# Designing a minibinder against glucose 1-dehydrogenase 2

Our target was glucose 1-dehydrogenase 2 from Bacillota: MDYNSLKMEQLGSVRDMFGLKGKKALVTGAAGGIGRSCAHAFAELGADVALMDISSRLTQLTGYAGYLETKFGIKAVPLTGDVADEESVDTFMEDAVREFGTLDILFSNAGIAGGVNRGSDISMEDWNKIIGINLTGMLLTGRYGANVMKRDGHGGSIIFTSSMSGAIINKKPETGARYAPGYPATKAAVRHLAKSMAMDYVEYGIRVNSISPGIILSGLHDGWDRAIMDEAARMIPMRRFGSLDEIMGVVAFLAGGLSSYMTGTDITVDGGYTVW

We started from this 75-residue minibinder: QFPRDYSLEDVREFKAQAEGYLALSEEARRQLKETGDEEEAQRLRDDVEKYVDLVFAAAGLKETAEAYLEWKRRQ

Every structure and binding outcome here came from computation, and none was measured.

## Round 1: p.Leu22Val

Swapped into the starting design, our first parent, p.Leu22Val sharply impaired predicted binding. Leu22, on the binder's first helix, had rested against the target's Thr59 and Thr62. Valine is shorter and branches closer to the backbone, so it may have covered them less well. But the variant could not be placed reliably on the target, which left us no new contacts to inspect. We kept the parent.

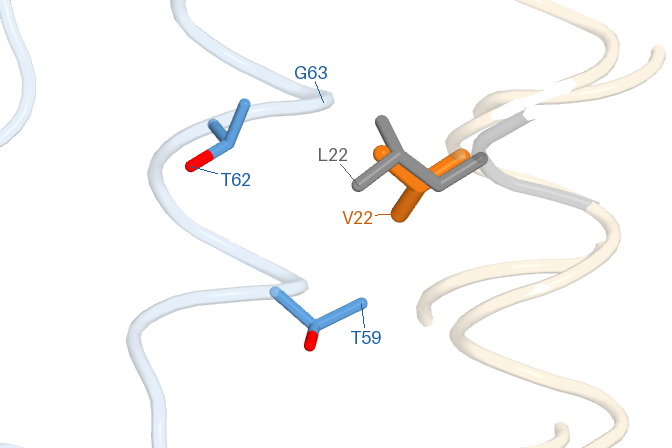
Here p.Leu22Val is laid onto the parent's pose near Thr59, Thr62 and Gly63, with the old side chain gray, the new one orange and target residues blue. These views use one predicted model apiece and draw its polar contacts as dashes; the text goes by what most predictions agree on, which may be fewer bonds.

## Round 2: p.Val52Ile

Next came p.Val52Ile, which hardly moved predicted binding. Val52, on the binder's second helix, lay against the target's Gly63, Tyr64 and Tyr67. Isoleucine held on to Gly63 and Tyr67 but lost Tyr64. There was apparently room for a slightly larger aliphatic side chain, though no reward for it, and valine stayed.

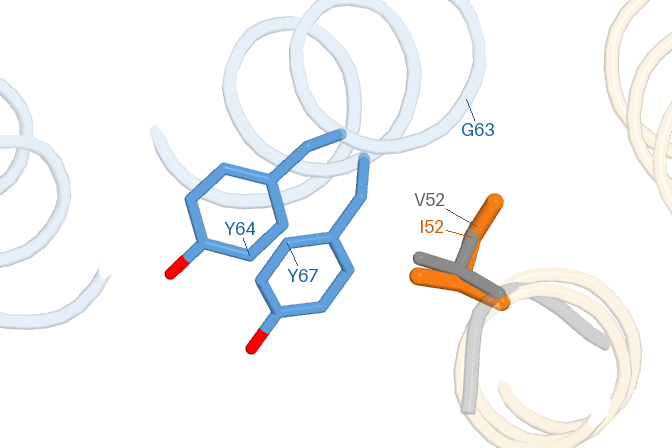
The p.Val52Ile substitution is shown with the target's Gly63, Tyr64 and Tyr67.

## Round 3: p.Val55Tyr

For p.Val55Tyr, predicted affinity was far lower than the parent's. Val55, a turn further along the second helix, had sat against the target's Thr59 and Gln60. With tyrosine, no trustworthy binding arrangement emerged. We can only infer that the bulky ring was a poor fit where a compact side chain had served. The parent stood.

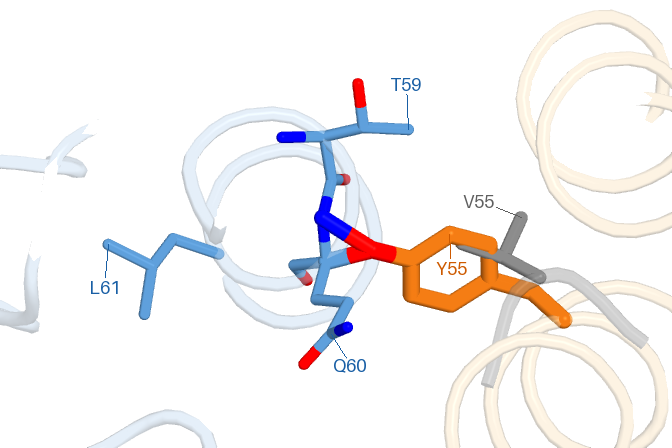
This view shows p.Val55Tyr beside the target's Thr59, Gln60 and Leu61.

## Round 4: p.Arg29Asn

It seemed that p.Arg29Asn left predicted affinity much lower. Consider what Arg29 had been doing from the first helix. It lay against the target's Gly66, hydrogen-bonded to that residue's backbone and to Thr70, and formed a salt bridge with Glu69. Asparagine can make hydrogen bonds, but it is short and neutral, so it probably could not rebuild this network. The variant's placement was uncertain, and we kept arginine.

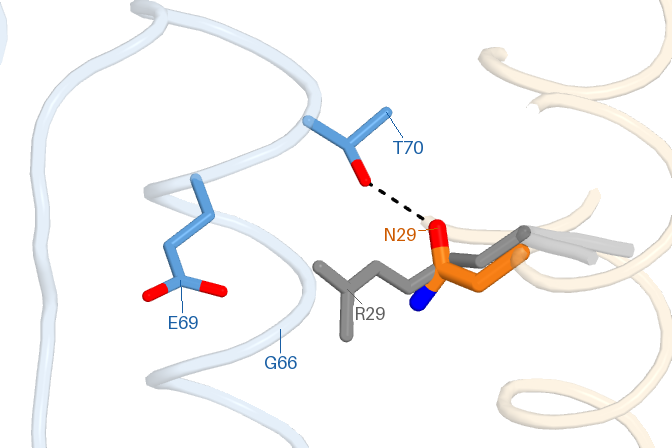
The target's Gly66, Glu69 and Thr70 are drawn around p.Arg29Asn.

## Round 5: p.Arg29His

The p.Arg29His variant made a modelled interaction far weaker than the parent's. Once again, no dependable complex appeared. Histidine is shorter than arginine and mostly uncharged at neutral pH, so it was likely a poor partner for the target's Glu69 and unable to span Gly66 and Thr70 as well. Arginine remained.

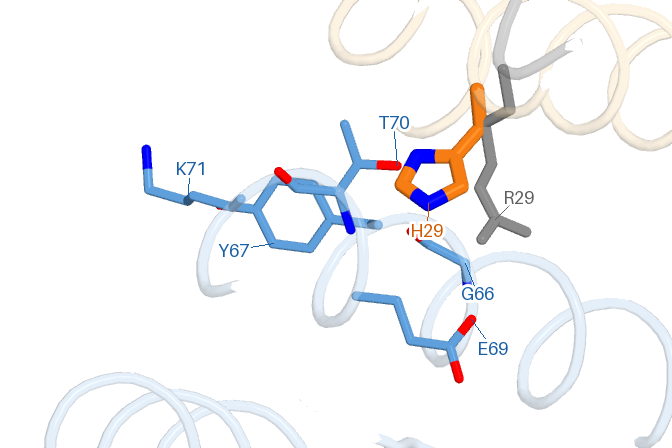
Here p.Arg29His is laid onto the parent's pose near the target's Gly66, Tyr67, Glu69, Thr70 and Lys71.

## Round 6: p.Trp71Phe

Introduced into the parent, p.Trp71Phe boosted predicted binding. Yet at this position, late in the second helix, neither tryptophan nor phenylalanine touched the target consistently, so the contacts did not explain the gain. Perhaps the smaller ring suited the binder's own packing. This variant became the parent.

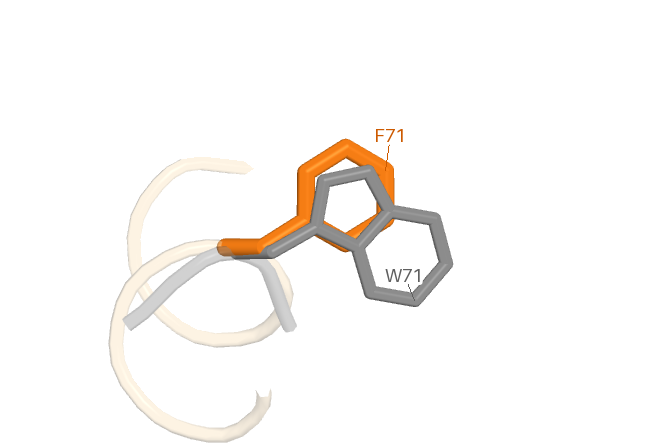
The p.Trp71Phe substitution is shown with no target residue close enough to draw.

## Round 7: p.Ala59Tyr

Our next look was at p.Ala59Tyr, which left predicted binding about the same. Ala59, on the second helix, touched the target's Gln60. Tyrosine kept that contact and also reached Thr59, but the binder's Glu63 lost its hydrogen bond to Gln60. The gain and the loss may have cancelled out. We did not carry it forward.

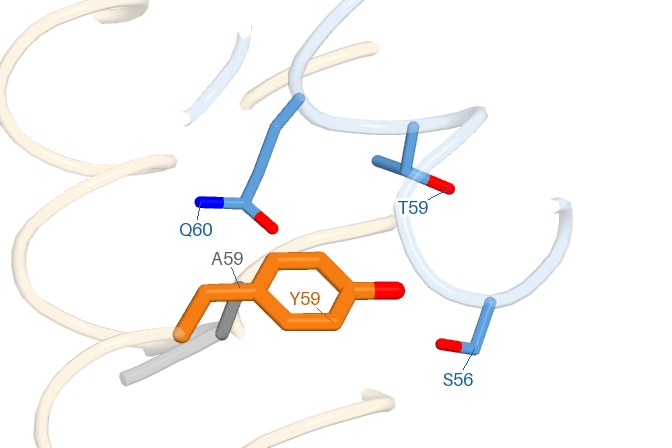
This view shows p.Ala59Tyr with the target's Ser56, Thr59 and Gln60.

## Round 8: p.Asp47Glu

With p.Asp47Glu, predicted affinity was far higher than the parent's. Neither residue at this second-helix position made lasting contact with the target, so again the interface offered no explanation. Glutamate keeps the negative charge and is generally more comfortable in a helix than aspartate. It may therefore have steadied the helix carrying most of the binding residues. The new parent held both Glu47 and Phe71.

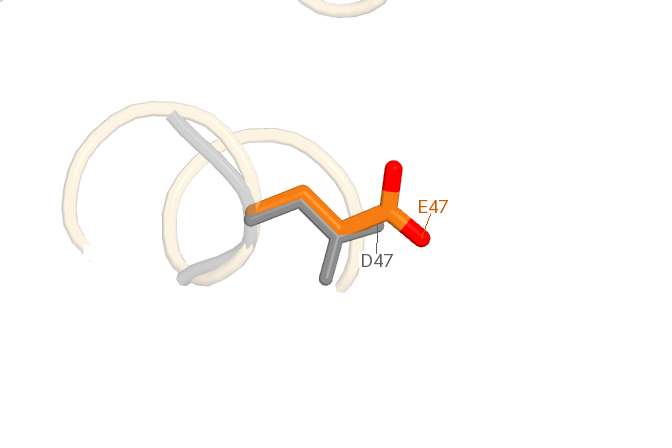
The p.Asp47Glu substitution is shown, with the target too distant to be drawn.

## Round 9: p.Leu22Val

This time, p.Leu22Val seemed to leave predicted affinity where it was. Valine still touched the target's Thr59, although it gave up leucine's contact with Thr62. Remember that the same substitution had been very costly in round 1. The parent now carried Phe71 and Glu47, which may have made it more forgiving, and the Thr62 contact was evidently dispensable in this background. With nothing gained, leucine stayed.

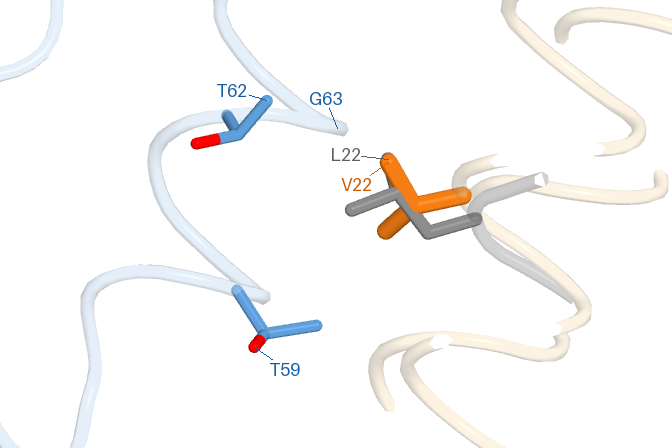
The target's Thr59, Thr62 and Gly63 are drawn beside p.Leu22Val.

## Round 10: p.Glu49Ile

The interaction modelled for p.Glu49Ile roughly kept the parent's strength. Glu49, on the second helix, leaned on the target's Tyr67, and isoleucine did likewise. That suggested the ring needed only some side-chain carbon to rest against, with the charge mattering little. The parent was unchanged.

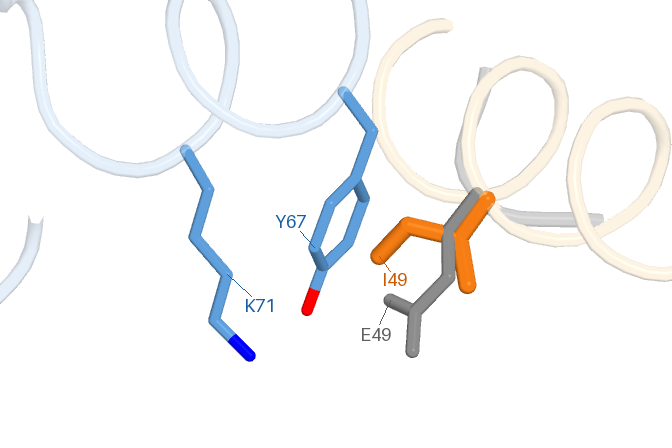
Here p.Glu49Ile appears with the target's Tyr67 and Lys71.

## Round 11: p.Ala18Ile

Placed in the parent, p.Ala18Ile severely impaired predicted binding. Ala18, on the first helix, had only grazed the target's Thr59. Isoleucine found no stable contact, and the whole binder shifted. Its Val55 lost Thr59, and its Glu63 lost the hydrogen bond to Gln60. The larger, branched side chain probably did not fit the original arrangement, so we kept alanine.

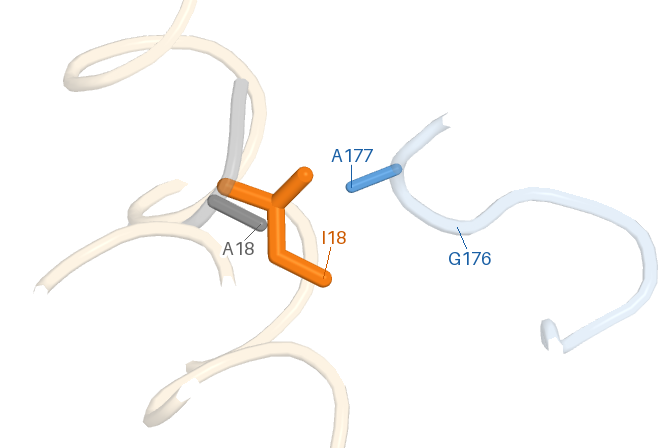
For p.Ala18Ile, the old binder is laid onto the new pose, with the target's Gly176 and Ala177 drawn.

## Round 12: p.Arg29Leu

We then looked at p.Arg29Leu, which greatly weakened predicted binding. Leucine lay against the target's Gly66 and Thr70, but arginine's hydrogen bonds and its salt bridge to Glu69 were gone. The binder's Val48 also lost touch with Thr70. Taken with asparagine and histidine, this suggested that the site needed reach, positive charge and hydrogen-bond donors together. Arginine stayed.

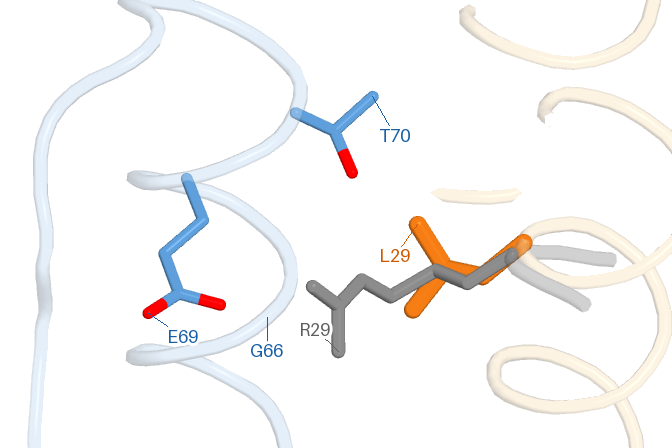
This view shows p.Arg29Leu with the target's Gly66, Glu69 and Thr70.

## Round 13: p.Phe56Tyr

For p.Phe56Tyr, predicted affinity fell far below the parent's. Phe56, on the second helix, nestled among the target's Ala31, Arg36, Gln60 and Tyr64. Tyrosine gained a hydrogen bond to the backbone of Gln60 but lost Ala31, and the binder's Val55 came away from Gln60. Notice that a new hydrogen bond did not guarantee an improvement. Accommodating the hydroxyl probably unseated the ring from a snug pocket. We retained phenylalanine.

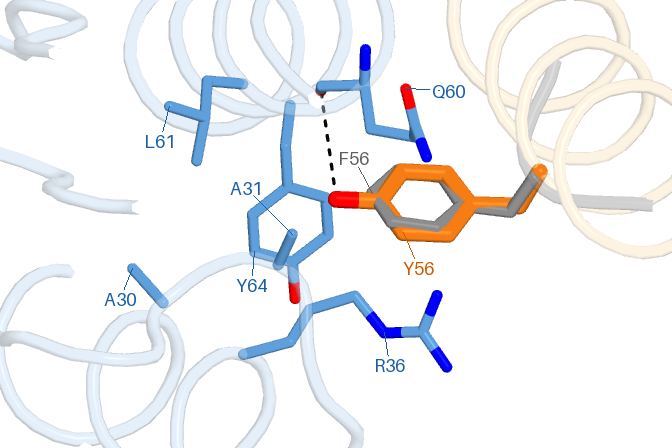
The target's Ala30, Ala31, Arg36, Gln60, Leu61 and Tyr64 are drawn around p.Phe56Tyr.

## Round 14: p.Lys62Trp

It appeared that p.Lys62Trp left predicted affinity essentially unchanged. Lys62, on the second helix, just brushed the target's Ser56. Tryptophan brushed Thr59 and Gln60 as well, without settling firmly against any of them. Extra bulk at this apparent edge of the interface seemed to bury little, and the parent stood.

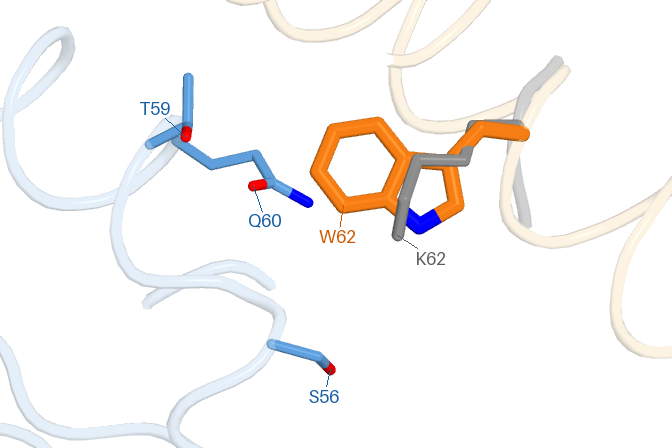
Here p.Lys62Trp appears beside the target's Ser56, Thr59 and Gln60.

## Round 15: p.Val52Phe

The p.Val52Phe variant lost much of the parent's modelled binding strength. Phenylalanine kept valine's contacts with the target's Tyr64 and Tyr67 but lost Gly63, while the binder's Val55 lost Gln60. Glycine lets a neighboring helix come very close. Valine and isoleucine had both fitted there, whereas the ring may have propped the helices apart. Valine stayed.

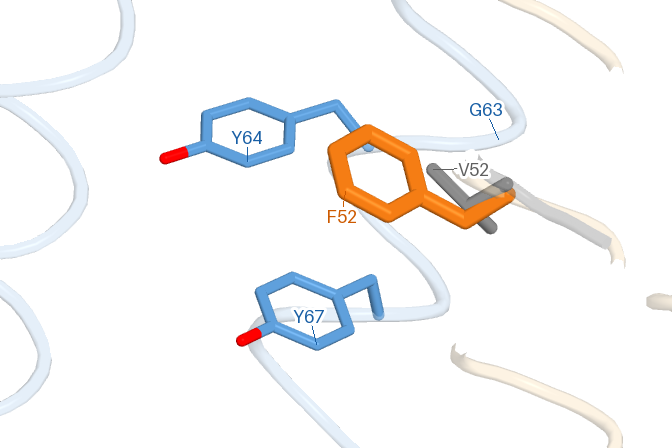
The p.Val52Phe substitution is shown with the target's Gly63, Tyr64 and Tyr67.

## Round 16: p.Val55Ser

Swapped into the parent, p.Val55Ser strongly impaired predicted binding. Where valine had pressed against the target's Thr59 and Gln60, the small, polar serine only skimmed Thr59. Since tyrosine had also fared badly, this position seemed to need enough nonpolar bulk to fill the gap, and little more. We kept the parent.

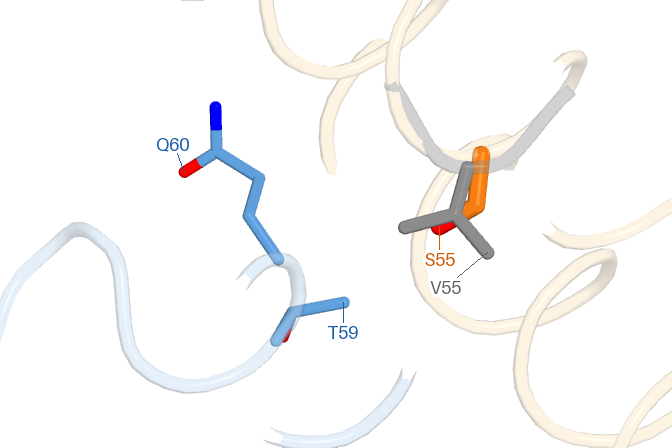
This view shows p.Val55Ser with the target's Thr59 and Gln60.

## The final design

The best design was the one from round 8, p.Asp47Glu/p.Trp71Phe: QFPRDYSLEDVREFKAQAEGYLALSEEARRQLKETGDEEEAQRLRDEVEKYVDLVFAAAGLKETAEAYLEFKRRQ

Its predicted binding was far better than the starting design's, and its interface was modelled with confidence. It kept the original contacts, and the binder's Arg45 now also rested on the target's Thr70.

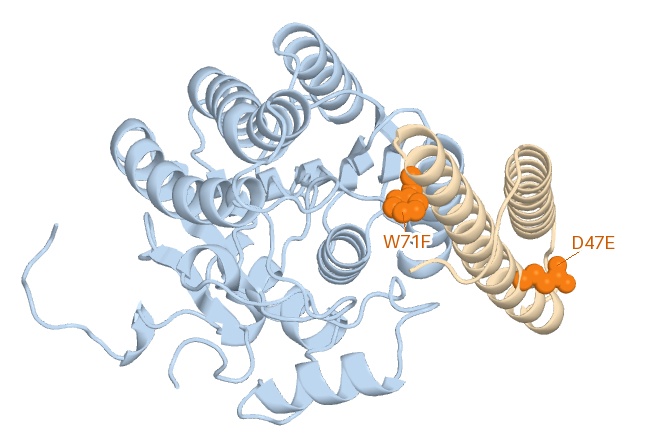
The whole final complex is shown with the target pale blue, the binder pale orange and the side chains that differ from the start as orange spheres.

## What this target wanted from a binder

So what should we take away? The predictions favored a close fit along the target helix running from Thr59 to Thr70. On the binder, that meant arginine at 29 for Gly66, Glu69 and Thr70, and valine or isoleucine at 52 over Gly63. It also meant a compact nonpolar residue at 55 against Thr59 and Gln60, and phenylalanine at 56 in the pocket by Ala31 and Tyr64. Salt bridges from the binder's Glu63 and Arg74 to the target's Arg57 and Asp126 accompanied this core, though we never varied those positions.

Binder positions 49, 59 and 62 tolerated the substitutions tried, while leucine was the safer choice at 22. The predicted gains came from Glu47 and Phe71, neither in steady contact with the target, so such positions deserved attention too.

The predictions argued against shorter, neutral residues at 29, extra bulk at 18, aromatic rings at 52 or 55, a small polar residue at 55, and a hydroxyl on the ring at 56.